User: A cysteine with a lysine right beside it marks this site on a bacterial FMN-binding protein related to pyridoxamine 5'-phosphate oxidase. The binder is a helical miniprotein of 81 residues.

Target: MNEVFSILQQNPVVGFATVDEHGNPQARAFQVMLIEDGKIYFCTGSGKCVYQQIQTHPYVAFTVTSPQYVSVRVEGTTQFVDDLALKERILEKNPTVKAIYQSADNPVFKIFYLEHGKAEIFDLSTLPPKRQNFTF

Starting binder: SKKLKKARERLEQYFGDEVVDIIMEIVYNAEEKGKELSEDQLEDFVEDVPEIMSFADEDDDDDQDFAFMKVGQLLQKYLSQ

Structure prediction before any mutation:
């Protein structure tokens, strides 16, 4: 998983997929907020459509491809976390998010990670290519 | 400061208070960490922000998030110069 984390740290804006209330796929750009203790954290607001989609269908996926054609795909079940110290660290590292939510104890400000799932690396940056698979 | 008041006034020509407050808070947070935009850099930043935000559908949460991500990235670009 350390190679997954390294790629995501260098390419933190990912395509993030959810399922809506009609069973249809939805996707948008999300930014990785923090990688800590083997967990990849994202944030959202409780009033957003994507939050409602995750609450209804918590199995999600995201992908990013580097300019060198290294691809990461991750899928799994969302787990929301109500840890004030962790939320403070996320805001400290992400000034834009801090400007939006103001403080870590804002009840609208939600953070989550994927607790169970799979990750895949498809690395075409050199030849011969390589692929790695992880389960977590 | 005079530069921050001027920047806010320029943004208020394009946006309501909620959006202007967020953008100014992004600038305040960056400057609190000891990195300041020069007056010229701040003028360039506030000139670019309306172009970014005008493309985002104001009723689409995902568009708005993406636009604010870019605003934050743009600020970091100017601070790194």
């Amino acid at each position: 998983m350390n190679e997954v984390f390294s790629i995501l740290q260098q390419n933190p804006v990912v395509g993030f997929a959810t399922v809506d209330e009609h069973g249809n796929p939805q996707a948008r750009a999300f930014q990785v907020m923090l990688i800590e203790d083997g967990k990849i954290y994202f944030c959202t607001g409780s009033g957003k459509c994507v939050y409602q989609q995750i609450q209804t269908h918590p199995y999600v996926a995201f992908t990013v491809t580097s300019p060198q054609y290294v691809s990461v795909r991750v899928e799994g079940t969302t787990q929301f976390v109500d840890d004030l110290a962790l939320k403070e660290r996320i805001l400290e590292k992400n000034p834009t998010v801090k400007a939006i939510y103001q403080s870590a104890d804002n009840p609208v400000f939600k953070i989550f990670y994927l607790e169970h799932g799979k990750a895949e690396i498809f690395d075409l940056s050199t030849l011969p290519p390589k692929r790695q698979n992880f389960t977590f | 400061s005079k530069k921050l008041k001027k920047a806010r006034e320029r943004l208020e020509q394009y946006f309501g208070d909620e959006v202007v407050d967020i953008i100014m808070e992004i600038v305040y947070n960056a400057e609190e960490k000891g990195k300041e935009l020069s007056e010229d850099q701040l003028e360039d930043f506030v000139e670019d922000v309306p172009e970014i935000m005008s493309f985002a559908d104001e009723d689409d949460d995902d568009d708005q998030d993406f636009a604010f991500m870019k605003v934050g990235q743009l600020l970091q670009k100017y601070l790194s110069q």

How do they fit together?

Expert: Every structure and outcome here comes from computation, and none from measurement. On the binder's fourth helix, Asp61 lies against the target's Lys48 and hydrogen-bonds to the backbone of that cysteine, Cys49. Binder Asp62 and Asp65 form salt bridges with target Arg28 and Lys48, respectively. Further along, binder Phe66 meets target Ala29, Met69 meets Phe30 and Gln31, and Phe68 meets Ile100.

From the binder's second helix, Ile22, Glu25 and Ile26 cover a helical patch of the target made of Thr96, Ala99 and Ile100, while Lys33 hydrogen-bonds to the backbone of target Glu92. Each mutant is compared with the baseline, meaning the best design so far.

User: What does P50I do, in the binder's third helix?

Expert: It is expected to help, and it joins the baseline. Neither proline nor isoleucine keeps up a contact with the target here, so the interface doesn't explain the gain. Proline lacks the backbone NH that a helix uses for hydrogen bonding, and replacing it may steady the binder's fold.

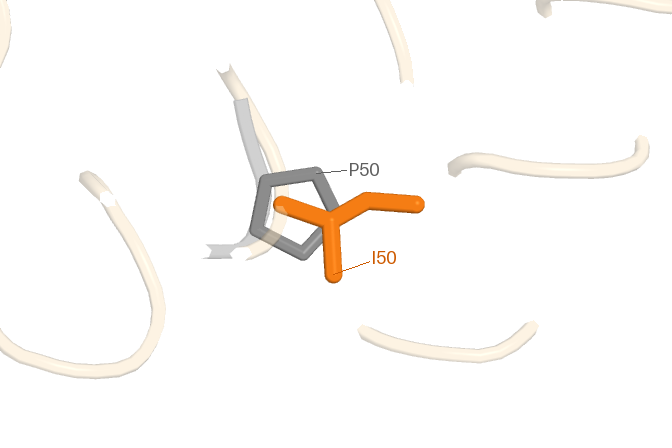
P50I, with the old side chain in gray and the new one in orange; target residues are blue in close-ups, but none is near enough to appear here. Only one of the repeated predictions is pictured each time, with dashes for its possible hydrogen bonds; the text follows the consensus of the predictions, so the two can differ.

User: And G72Y, in the fourth helix?

Expert: This mutant scores below the baseline and is dropped. Gly72 only grazes the target's Thr96. Tyrosine reaches target Pro95, but the binder's Phe68 loses its contact with Ile100. The large ring may nudge the helix out of place, trading away an existing hydrophobic contact.

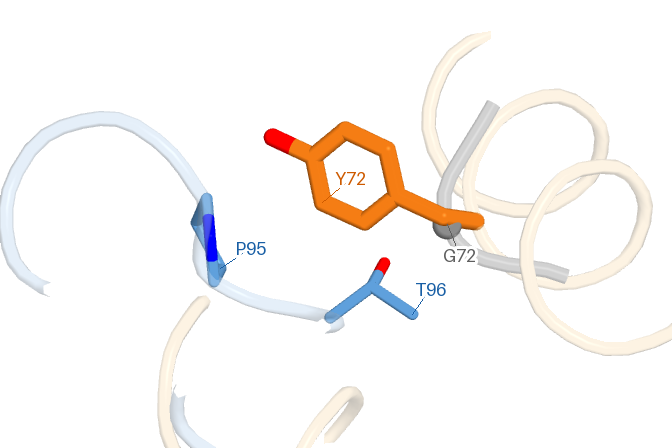
G72Y, with target residues Pro95 and Thr96.

User: What about Y28R, in the second helix?

Expert: It scores level with the baseline, so the tyrosine stays. Neither side chain at binder position 28 makes a lasting contact with the target, which may be why even an added charge makes little difference.

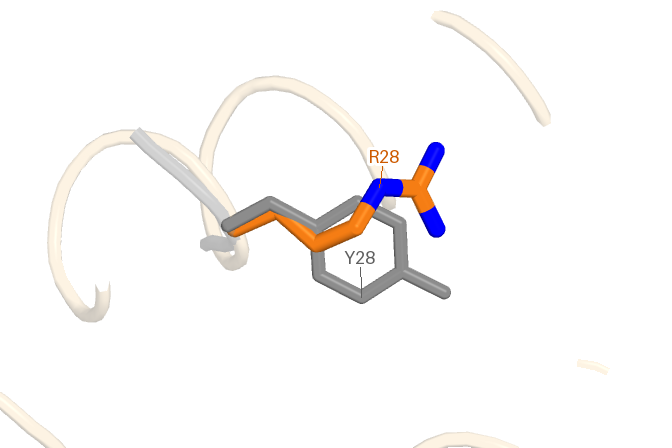
Y28R, with no target residue near enough to be drawn.

User: How does M69A fare, in the fourth helix?

Expert: It is predicted to bind more weakly and is not kept. Met69 rests against Phe30 and Gln31 on a strand of the target, whereas alanine just brushes target Thr96. The binder's Phe66 also loses touch with target Ala29. Methionine's long, flexible, nonpolar side chain seems to fill a space that a methyl group cannot.

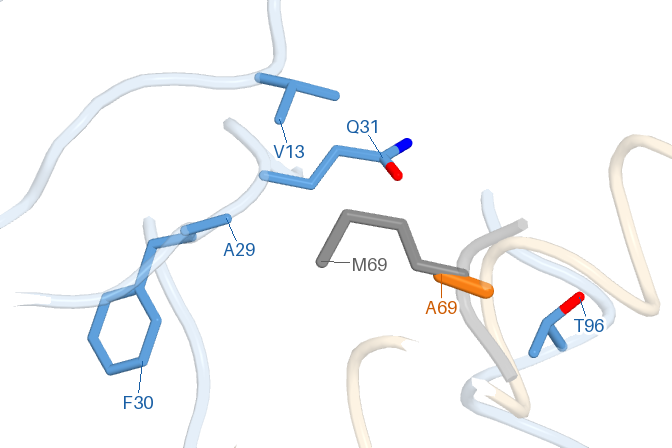
M69A, with target residues Val13, Ala29, Phe30, Gln31 and Thr96.

User: What happens with E25V, in the second helix?

Expert: Predicted binding is about the same, and the baseline keeps Glu25. Both glutamate and valine lie against the target's Ala99. That contact probably needs only some side-chain carbon, which either residue supplies.

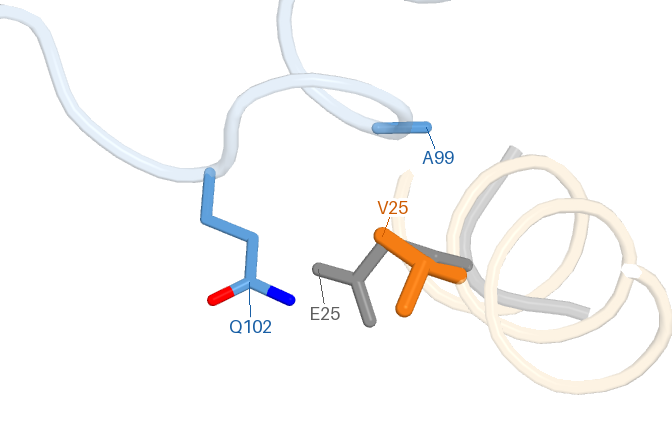
E25V, with target residues Ala99 and Gln102.

User: And F66S, in the fourth helix?

Expert: That substitution is expected to hurt and is left out. Phe66 sits against the target's Ala29, which the small, polar serine scarcely reaches. Binder Asp62 also loses its salt bridge to target Arg28, and binder Met69 leaves Phe30 and picks up Thr96. The ring appears to help seat this whole stretch of helix.

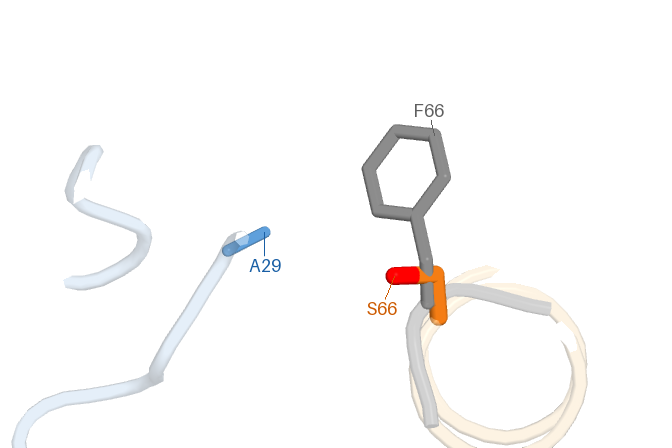
F66S, with target residue Ala29.

User: What comes of D65G, in the same helix?

Expert: The mutant scores below the baseline, so Asp65 remains. The aspartate pairs with the positive charge of the target's Lys48, while glycine has no side chain and holds no contact. Losing that salt bridge is the likely cost, though glycine can also loosen a helix.

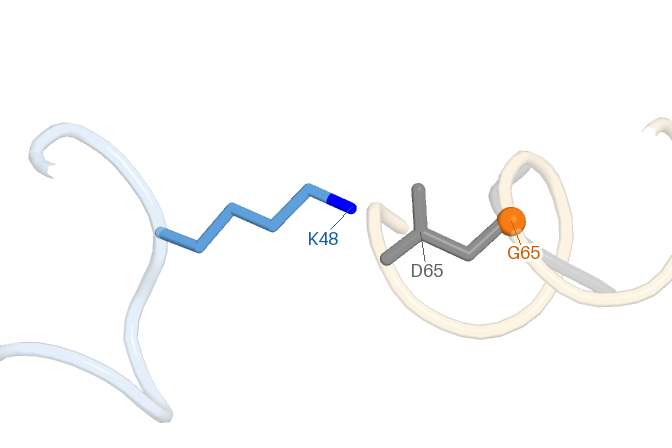
D65G, with target residue Lys48.

User: How about I22M, in the second helix?

Expert: It is predicted to bind more weakly, and the isoleucine stays. Ile22 touches both Ala99 and Ile100 on the target, but methionine keeps only Ile100. Since both side chains are hydrophobic, shape is probably what matters, with the branched one covering this patch better than the unbranched one.

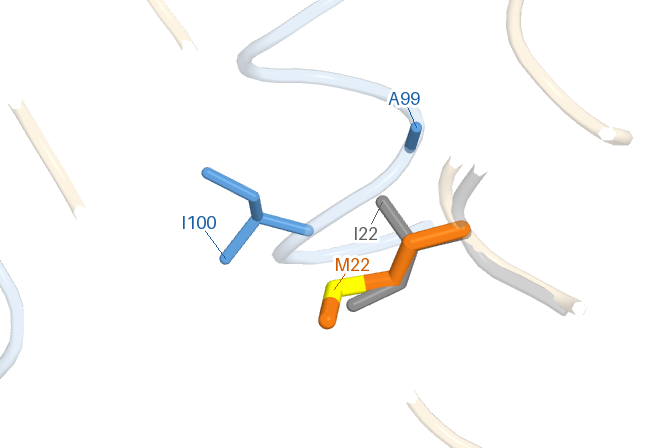
I22M, with target residues Ala99 and Ile100.

User: What does M53F do, in the third helix?

Expert: It scores above the baseline and is carried forward along with P50I. Neither methionine nor phenylalanine has a lasting contact with the target. Elsewhere, though, binder Glu25 gains a hydrogen bond to target Gln102, and binder Met69 now also reaches target Ala29. The ring may alter the binder's internal packing and so adjust how the helices meet the target.

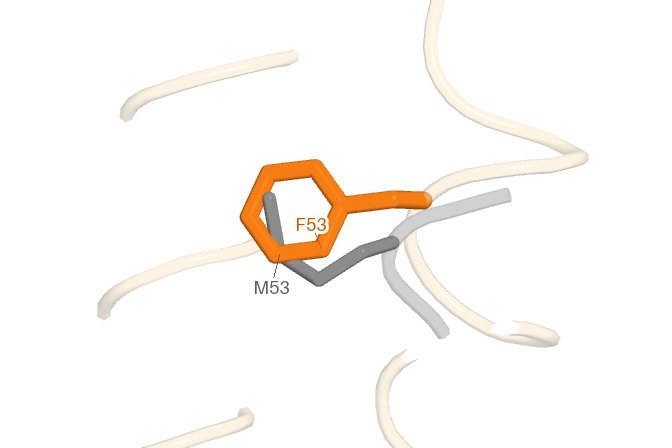
M53F, with no target residue near enough to be drawn.

User: And D61E, in the fourth helix?

Expert: It is expected to make no real difference, so Asp61 stays. Like aspartate, glutamate lies against the target's Lys48 and hydrogen-bonds to the backbone of Cys49. There seems to be room for an extra methylene while the carboxylate does the same job.

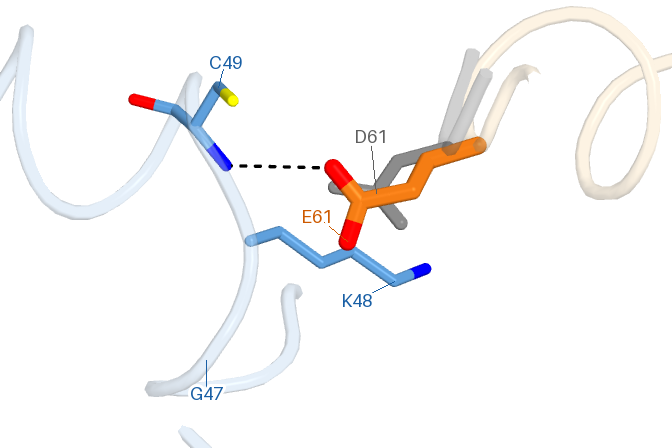
D61E, with target residues Gly47, Lys48 and Cys49.

User: What about its neighbor, with D62Y?

Expert: This mutant is predicted to bind much more weakly and is discarded. Tyrosine still lies against the target's Arg28, but without a negative charge it cannot keep aspartate's salt bridge. Binder Asp61 also loses its hydrogen bond to target Cys49. The missing charge and the added bulk may together unsettle this polar end of the interface.

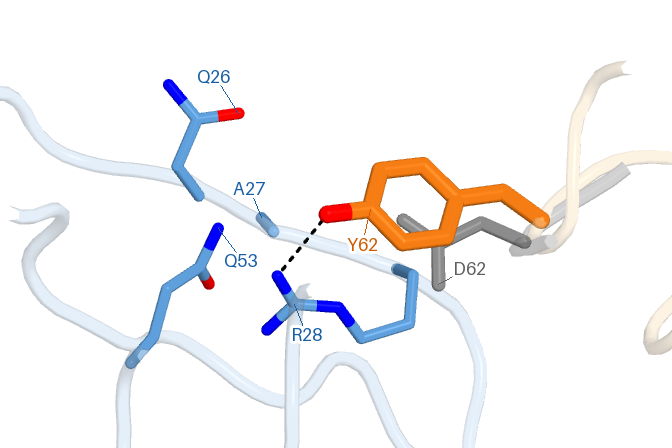
D62Y, with target residues Gln26, Ala27, Arg28 and Gln53.

User: How does M69S turn out?

Expert: It scores far below the baseline, and Met69 stays. Serine forms a hydrogen bond to the target's Gln31 but gives up methionine's packing against Ala29, Phe30 and Gln31. The bond from binder Asp61 to target Cys49 goes too. Taken with the alanine mutant, this suggests that the position needs nonpolar bulk, and that a new hydrogen bond does not replace it.

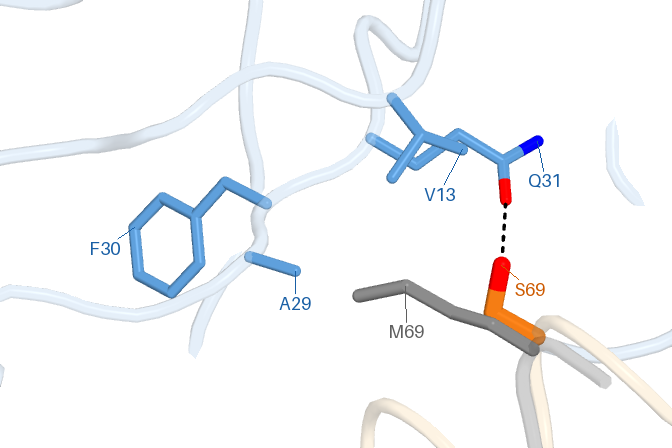
M69S, with target residues Val13, Ala29, Phe30 and Gln31.

User: And D61S?

Expert: It is expected to hurt, so it is not adopted. Serine still touches the target's Lys48 but lacks aspartate's hydrogen bond to the Cys49 backbone. Glutamate keeps that bond and scores level, so a carboxylate that can reach the backbone looks like the useful feature.

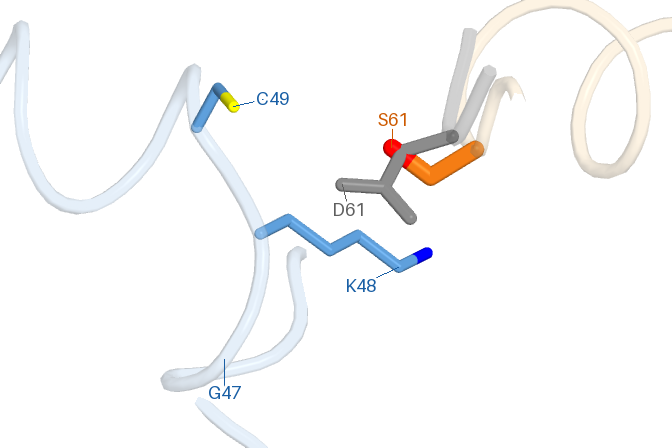
D61S, with target residues Gly47, Lys48 and Cys49.

User: What does D65E do?

Expert: Predicted binding is much weaker, and the baseline keeps Asp65. The charge is unchanged, yet glutamate loses the salt bridge to the target's Lys48 and lies against Phe30 instead. The longer side chain probably carries its charge into less polar surroundings. Both this mutant and the glycine one lack the bridge, which suggests that it depends on aspartate's length as well as its charge.

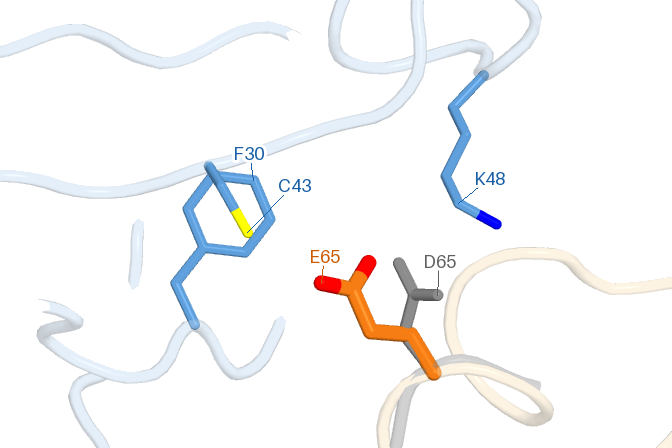
D65E, with target residues Phe30, Cys43 and Lys48.

User: What about I26E, in the second helix?

Expert: The mutant scores below the baseline and is set aside. Ile26 covers the target's Thr96 and Ala99. Glutamate stays against Thr96 and hydrogen-bonds to it, but loses Ala99. Binder Glu25 also loses its bond to target Gln102, and binder Met69 its contact with Gln31. A charged group likely suits this largely nonpolar patch less well than isoleucine does.

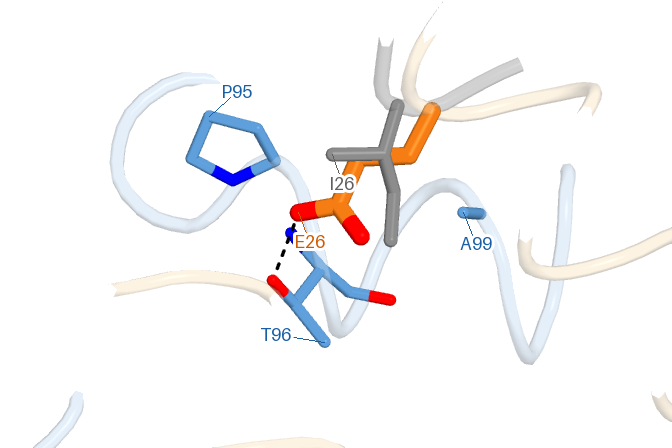
I26E, with target residues Pro95, Thr96 and Ala99.

User: And N29I, in the same helix?

Expert: It is predicted to bind more tightly and enters the baseline. The binder's Asn29 has no lasting contact with the target, whereas isoleucine settles against Pro95, Lys98 and Ala99. Proline's ring, the carbon chain of lysine and alanine's methyl group all offer nonpolar surface. The added packing seems to outweigh the loss of the hydrogen bond from binder Glu25 to target Gln102.

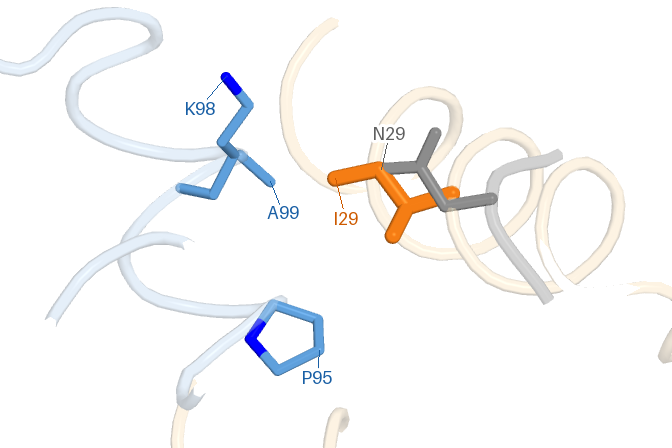
N29I, with target residues Pro95, Lys98 and Ala99.

User: Which design comes out best overall?

Expert: The one combining N29I, P50I and M53F. It scores far above the starting binder, and its interface is predicted with confidence. Of these substitutions, only N29I touches the target directly. The starting hydrogen bond from binder Lys33 to target Glu92 is absent from this model.

Final binder: SKKLKKARERLEQYFGDEVVDIIMEIVYIAEEKGKELSEDQLEDFVEDVIEIFSFADEDDDDDQDFAFMKVGQLLQKYLSQ

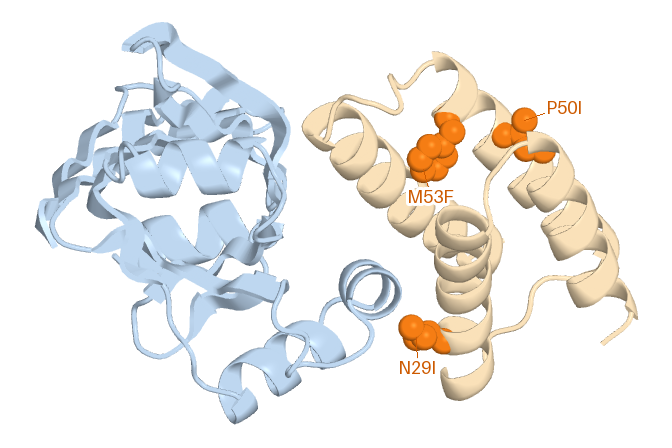
The final complex, with the target in pale blue, the binder in pale orange and the side chains that differ from the start as orange spheres.

User: So what does this target want from a binder?

Expert: At the polar end, the predictions favor well-placed acids: binder Asp62 facing target Arg28, Asp65 facing Lys48, and either aspartate or glutamate at position 61 for the Cys49 backbone. Against the target's strand from Ala29 to Gln31, they favor large nonpolar side chains, namely binder Phe66 and Met69.

For the target's helical patch from Pro95 to Ile100, they favor isoleucine at binder positions 22, 26 and 29. Binder Phe68 also contacts this patch, though it is not varied, and position 25 accepts glutamate or valine. Away from the interface, binder Ile50 and Phe53 are preferred, perhaps because they support the fold.

The predictions argue against small side chains at binder positions 66 and 69, removing the acid at 61, 62 or 65, and lengthening the one at 65. They also disfavor methionine at 22, glutamate at 26 and a bulky ring at 72. In these models, a new hydrogen bond does not make up for lost hydrophobic packing.